Fitting a minibinder to a helical face of a TolC family protein

The surface the binder covers is a helical face of a TolC family protein from Pseudomonas aeruginosa. Leucines, tyrosines, an isoleucine and a methionine form a hydrophobic strip, dotted with polar groups and ending in a cluster of charges.

Target sequence: TSRCSKASNAPTRSATPWPALFEGFERTYQVRNALARREASEAELADTEQQVSLEVWSNYQSLSVETRSLARTRELVEQSRQSLEVVQGRYRSGVGSMIELLNALTAYASAEDQHIRALGNWQTSRLRLAASLGRLGFWSLR

Starting binder, 63 residues: SLRAAKRIIRPLFENMPDMSPDLAEAFEELMSVLDGSDDDDPEKTERVMEALSNLAAAVEADA

Backbone model:
Amino acid sequence: TSRCSKASNAPTRSATPWPALFEGFERTYQVRNALARREASEAELADTEQQVSLEVWSNYQSLSVETRSLARTRELVEQSRQSLEVVQGRYRSGVGSMIELLNALTAYASAEDQHIRALGNWQTSRLRLAASLGRLGFWSLR
Amino acid sequence: SLRAAKRIIRPLFENMPDMSPDLAEAFEELMSVLDGSDDDDPEKTERVMEALSNLAAAVEADA
């Protein structure tokens, strides 16, 4: 009706003969909706926790890879330095060509480049792992 | 570091007999890059490698 038959401030009283049963259905529905919302929220929290754990694992594996790369490129620099010294000695004694020397210098510069990049990658991997560990610690304290 | 490279290249430039203009320019470019920015700069090593490649090409053309 234009006037709400449910008076604005009146309790929610139904004209039906089933007011208690009607309220029982409504409260059952409200409880089921609340449980569903809680279950969805719990699923989101579990998914987020798994995502953080996987991130830590991935960053740990990346750090391991970059640590091995750092060691390998350091060895390459040392090997290239030794080869350069040999080639320079040959050039100074007149038995090597300037092209051989320039090629050895290029190999040395390439090894240095690889090592500098490996160092940067290694430092980035350390920071990423540290950040992900901080996020994991936050979740575990909950 | 690239300090060893500077040490090797500088005498080559200073003691090389008659250089073509292209060869001299390639040496000067390499020395400019080696004397320039921080040795730990990744862009420096890339520029050094490029300058070395250009120098090698100039040496081959002059031969």

The binder's helix 1 lies across target Tyr91, Leu101, Leu105 and Tyr108, while its helix 3 runs from target Asp113 and Arg117 to Met98 and Ile99. All structures and outcomes here are computed, and none is measured in the laboratory. Each variant is made from the best design so far, and its changes carry forward only if it improves on that design.

1. The Glu46Asp variant is predicted to perform far worse than the starting design. Binder Glu46, on helix 3, forms a salt bridge with target Arg117 while lying near the like charge of Asp113. The variant has no reliable bound pose, so its contacts are unknown. Aspartate, one methylene shorter, may keep the repulsion while reaching the compensating arginine less well. Glutamate stays.

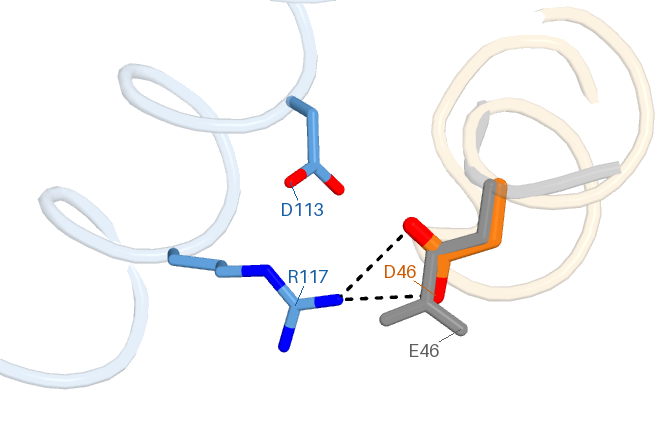
Glu46Asp beside target Asp113 and Arg117, with the old side chain gray, the new one orange and the target's residues blue. Dashes in these pictures mark polar contacts in a single prediction; some don't hold up in repeat predictions, and the text doesn't count them.

2. For Ala56Lys, the computed effect on binding is strongly positive. The small alanine on helix 3 only grazes target Ile99 and Leu102, whereas lysine rests against Leu102 and hydrogen-bonds to Asn103. Lysine probably suits this mixed patch because it offers a hydrocarbon stem to the leucine and an amino group to the amide. This variant becomes the best design so far.

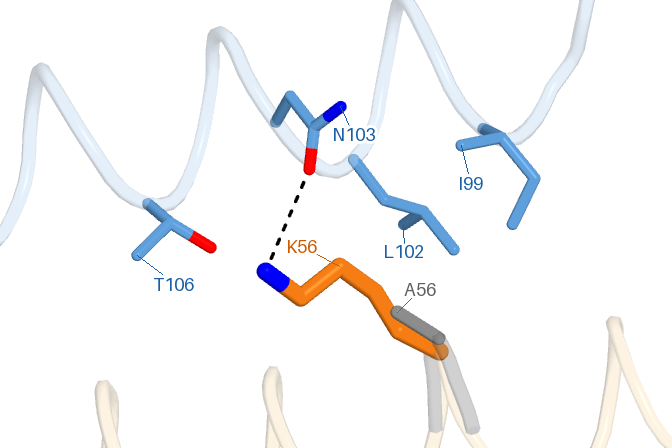
Ala56Lys with target Ile99, Leu102, Asn103 and Thr106.

3. Leu2Trp + Ala4Phe + Leu12Tyr + Asp40Met is predicted to disfavor complex formation. On helix 1, Trp2 loses leucine's contact with target Glu112, Phe4 spreads beyond Tyr108 to Arg81, Leu84 and Glu85, and Tyr12 hydrogen-bonds to the backbone of Gln88. Loop residue Met40 reaches target Glu112 and Ile116. Meanwhile, binder Ser1 loses a hydrogen bond and Ile8 leaves target Leu101. The added bulk may unseat existing contacts, although no single change can be blamed. All four are discarded.

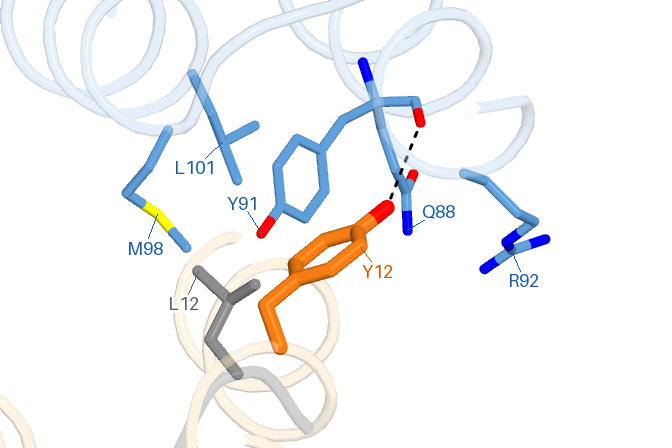
Leu12Tyr with target Gln88, Tyr91, Arg92, Met98 and Leu101.

4. The Pro42Ser variant performs better in the prediction than the best design so far. Proline, near the start of helix 3, lies against target Ile116; serine meets Arg117 instead, and binder Leu2 comes away from target Tyr108. A small polar residue in place of the rigid ring may let this end of the helix settle more comfortably among the target's charges. Ser42 is kept.

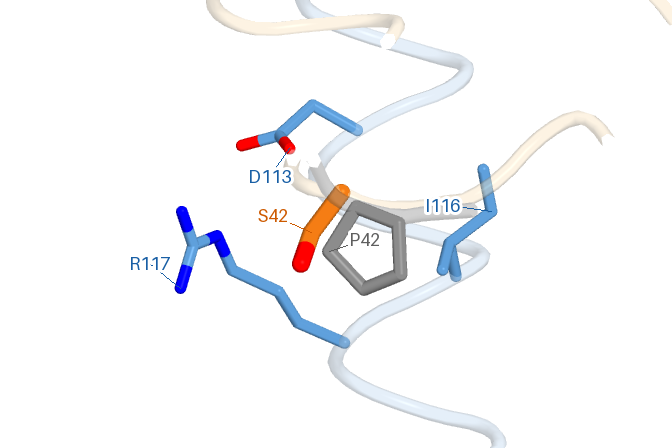
Pro42Ser with target Asp113, Ile116 and Arg117.

5. With Ala4Gly + Leu12Glu + Asp40Tyr + Leu52Met introduced, predicted affinity falls sharply, and no trustworthy pose emerges. Binder Leu12 ordinarily covers target Tyr91 and Leu101, where a carboxylate would be costly to bury. Glycine removes the methyl group facing target Tyr108 and tends to loosen a helix. Either could contribute, but neither can be separated from the changes in the loop and helix 3. The set is dropped.

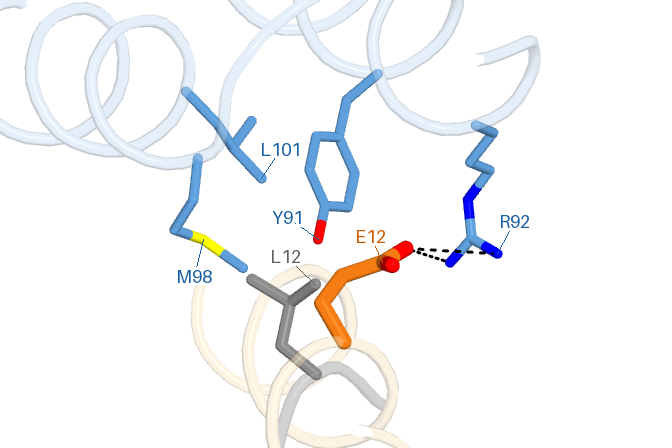
Leu12Glu with target Tyr91, Arg92, Met98 and Leu101.

6. Leu2Gln + Asp40Glu + Leu52Tyr + Glu60Tyr is expected to impair binding severely. Before the changes, binder Leu2 touches target Ala109 and Glu112, Asp40 skims Ile116, Leu52 sits on Leu105 and Thr106, and Glu60 leans on Ile99. Afterward, the binder cannot be placed with confidence. Tyrosine may be too large for the space Leu52 fills, though the cause is not isolated. None of these changes is kept.

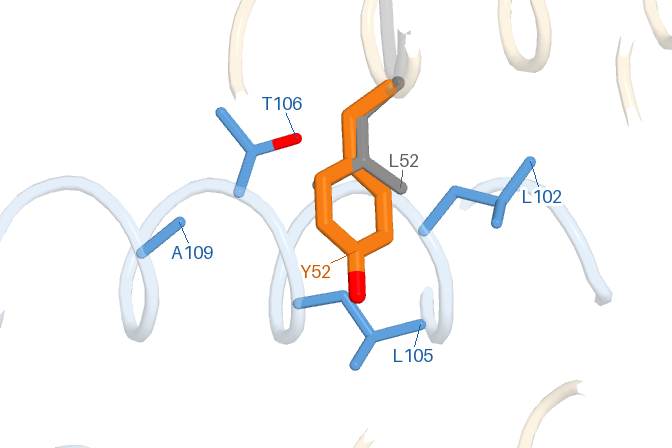
Leu52Tyr with target Leu102, Leu105, Thr106 and Ala109, the variant overlaid on the earlier design's pose.

7. The Ser1Val variant is predicted to perform far worse than the best design so far. The backbone of the binder's first residue hydrogen-bonds to target Tyr108 and Glu112. Valine trades those bonds for packing against the same residues and Ala109. Some contacts appear elsewhere, but binder Leu2, Ile8 and Leu12 lose target Ala109, Leu105 and Leu101, respectively. This suggests that the terminus helps position all of helix 1. Serine stays.

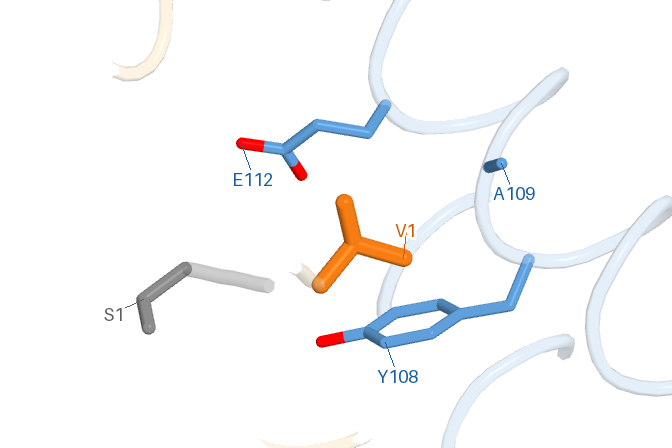
Ser1Val with target Tyr108, Ala109 and Glu112, the old binder overlaid on the new pose.

8. For Ala4Ile + Ser42Ile + Glu46Gln + Leu55Ser, the computed effect on binding is about flat. Binder Ile4 adds target Arg81, Leu84 and Glu85 to the existing contact with Tyr108. On helix 3, Ile42 still meets target Arg117 and Ser55 still meets Leu102, but Gln46 gives up both the salt bridge and the nearby repulsion. Gains and losses may cancel, or each may be small. The set is not adopted.

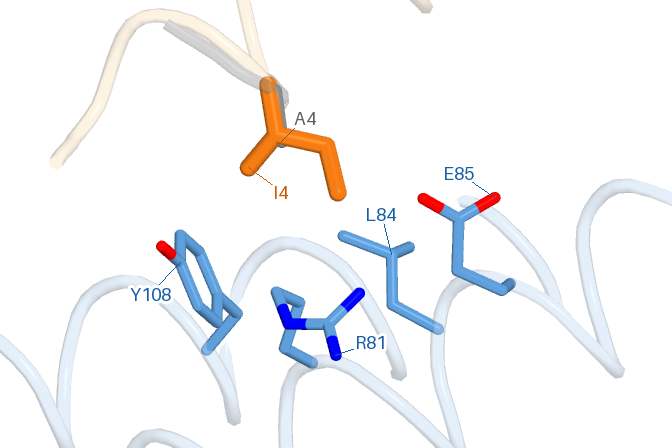
Ala4Ile with target Arg81, Leu84, Glu85 and Tyr108.

9. Ser42Ala + Thr45Val + Val59Ile + Glu60Leu, all on helix 3, is predicted to disfavor complex formation. Binder Ala42 no longer reaches target Arg117, and Val45 touches Ala109 and Asp113 without threonine's hydrogen bond to the latter. Binder Ile59 and Leu60 keep their predecessors' partners. Removing two hydroxyl groups beside a charged patch is a plausible cost, but remains an inference. The variant is set aside.

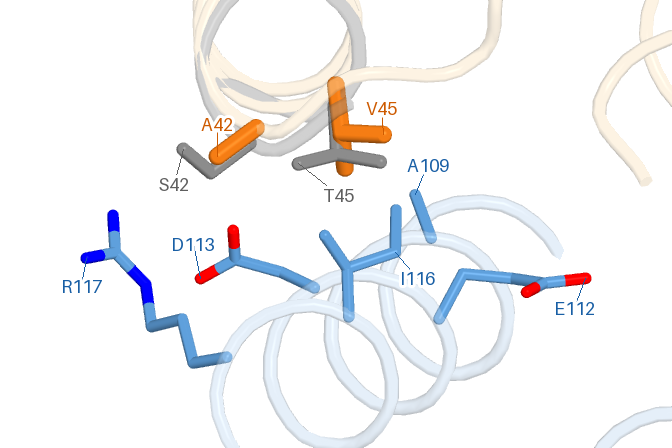
Thr45Val + Ser42Ala with target Ala109, Glu112, Asp113, Ile116 and Arg117.

10. In the prediction, the Ala4Glu variant performs on par with the best design so far. Glutamate preserves this helix 1 contact with target Tyr108 but brings its charge near target Glu85. The position seems tolerant, perhaps because a long side chain can turn its tip toward water. The change is not taken up from this variant.

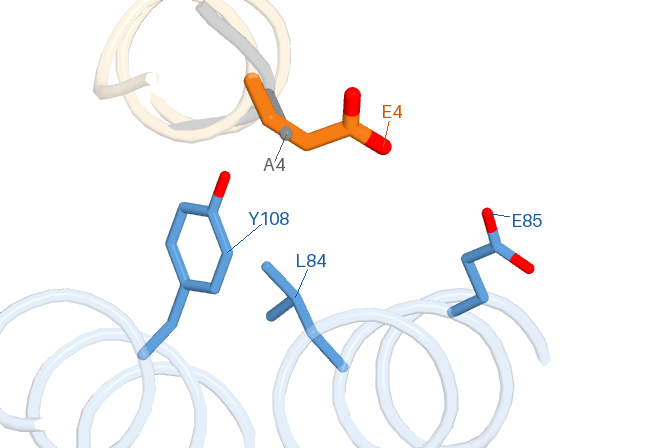
Ala4Glu with target Leu84, Glu85 and Tyr108.

11. With Glu46Gln introduced alone, predicted affinity holds about steady. The neutral amide only brushes target Asp113 and Arg117, while binder Ser42 gains hydrogen bonds to both. The salt bridge therefore appears dispensable when the repulsion goes with it, unlike the case of Glu46Asp, which retains the negative charge. The best design so far is unchanged.

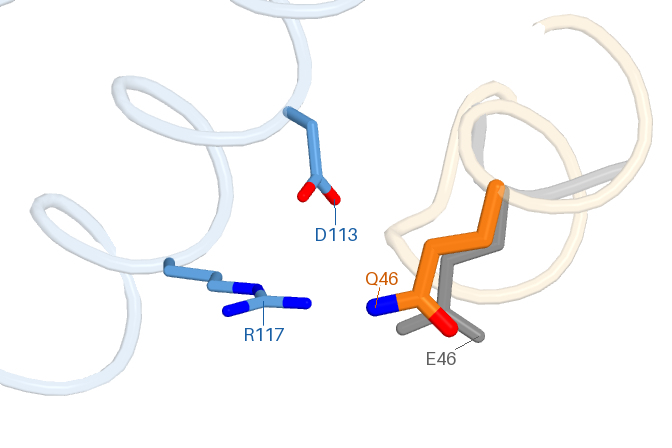
Glu46Gln with target Asp113 and Arg117.

12. Pro11Glu + Asp39Pro + Asp41Ser + Thr45Val is expected to make little difference to binding. On helix 1, Glu11 gains a hydrogen bond to target Gln88 and a salt bridge to Arg92, where proline has no lasting contact. The two loop changes add no contacts. Binder Val45 again lacks the hydrogen bond to target Asp113, but here Ser42 bonds to Asp113 and Arg117. The new polar contacts may offset that loss. The set is not retained.

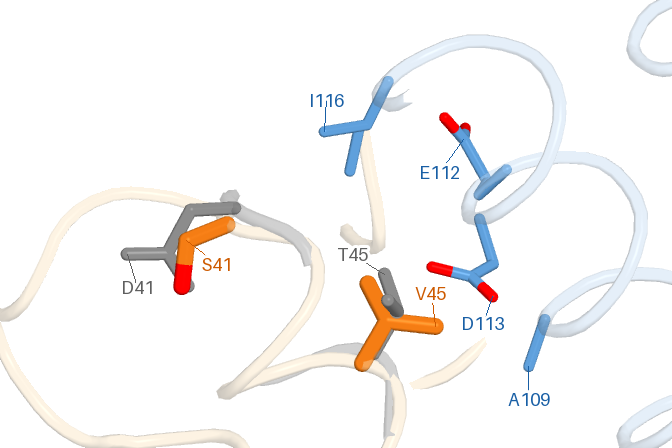
Thr45Val + Asp41Ser with target Ala109, Glu112, Asp113 and Ile116.

13. The Ala5Ile variant is predicted to perform about as well as the best design so far. Alanine on helix 1 scarcely reaches target Leu105 and Tyr108, whereas isoleucine nestles against both and Ala109. Binder Phe13 replaces Met16 on target Met98 and Val59 gains Leu102, but binder Leu2 and Thr45 each lose a contact. Packing seems to be redistributed more than increased, and the variant is not adopted.

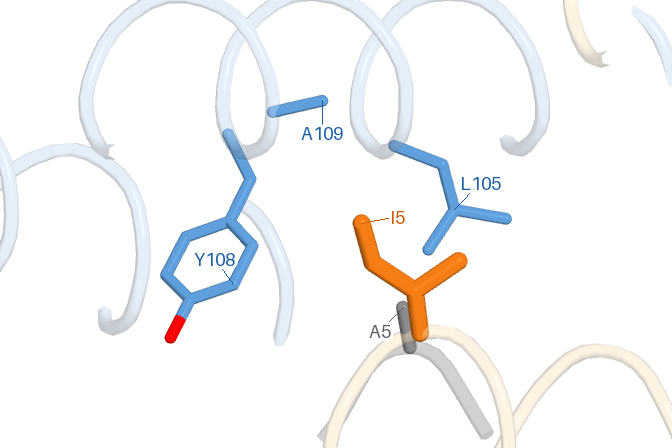
Ala5Ile with target Leu105, Tyr108 and Ala109.

14. For Ala4Glu + Ala5Ile + Glu46Gln + Met49Ile, the computed effect on binding is positive. Binder Glu4 keeps target Tyr108, and Ile5 again covers Leu105, Tyr108 and Ala109. On helix 3, Ile49 retains methionine's contacts with target Ala109 and Ser110 but leaves Asp113, which now touches binder Gln46 and hydrogen-bonds to Ser42. The shorter, branched residue may make room for these polar partners. The other three changes are each about neutral alone, but Met49Ile is not tested singly, so the gain may come from it or from the combination. All four carry forward.

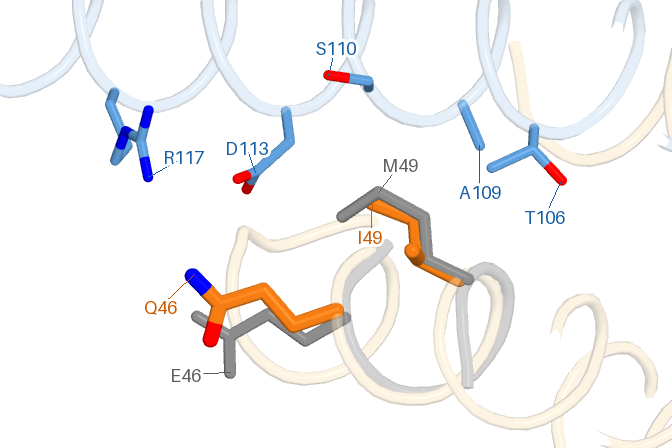
Met49Ile + Glu46Gln with target Thr106, Ala109, Ser110, Asp113 and Arg117.

15. Met16Val is predicted to leave complex formation essentially unaffected. This loop methionine now only skims target Met98, and valine makes no lasting contact; binder Glu4 also slips off target Tyr108. With binder Phe13 covering Met98, position 16 probably has little left to contribute. Methionine stays.

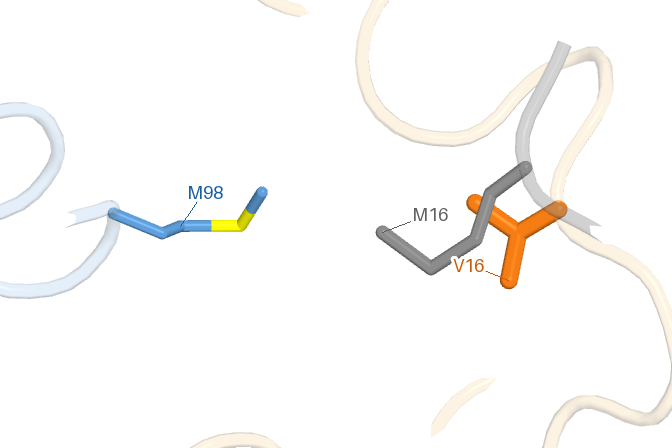
Met16Val with target Met98.

16. The Asp41Ser variant is modelled as performing on par with the best design so far. Either side chain, in the loop before helix 3, makes only glancing contact with target Ile116, so the charge here seems to matter little. Aspartate is retained.

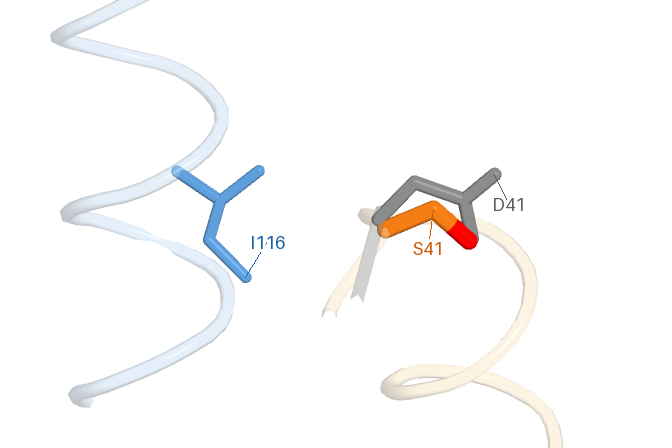
Asp41Ser with target Ile116.

17. With Asp39Pro introduced, predicted affinity stays about level. Neither residue has a persistent contact with the target, and the binder's loop apparently accepts proline's restricted backbone without disturbing the interface. The change is not kept.

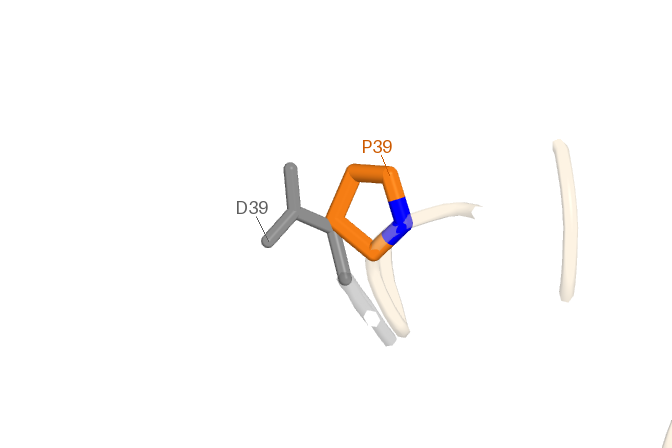
Asp39Pro, with no target residue near enough to be drawn.

The best design overall is variant 14, which differs from the start by Ala4Glu + Ala5Ile + Pro42Ser + Glu46Gln + Met49Ile + Ala56Lys. It is predicted to bind far better than the starting design, and its interface is modelled with confidence.

Final binder: SLREIKRIIRPLFENMPDMSPDLAEAFEELMSVLDGSDDDDSEKTQRVIEALSNLKAAVEADA

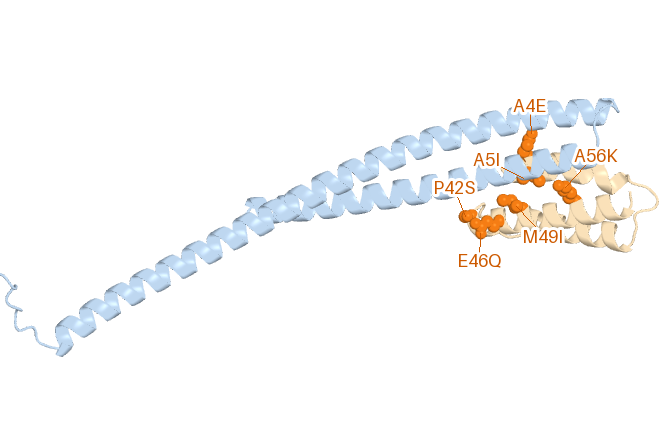
The whole final complex, with the target pale blue, the binder pale orange and the side chains that differ from the start as orange spheres.

Against this target, the predictions favor moderately sized hydrophobic side chains along the nonpolar strip. On helix 1, binder Ile5, Ile8, Ile9 and Leu12 cover the surface around target Tyr91, Leu101, Leu105 and Tyr108, with Phe13 on Met98. On helix 3, Ile49, Leu52 and Val59 run from target Ala109 to Met98. Most of these roles rest on modelled contacts, without a single change to test them.

The clearest preferences are polar: lysine at binder position 56 to reach target Asn103, serine over proline at 42, and serine over valine at 1, where the backbone bonds to target Tyr108 and Glu112. Position 46 accepts glutamate or glutamine, but aspartate is strongly disfavored. Position 4 and loop positions 16, 39 and 41 tolerate the single changes tried. With less certainty, because the changes come in groups, the predictions argue against loading helix 1 with several new aromatic rings, putting a charge at 12 or tyrosine at 52, and removing the hydroxyl groups at 42 and 45 together.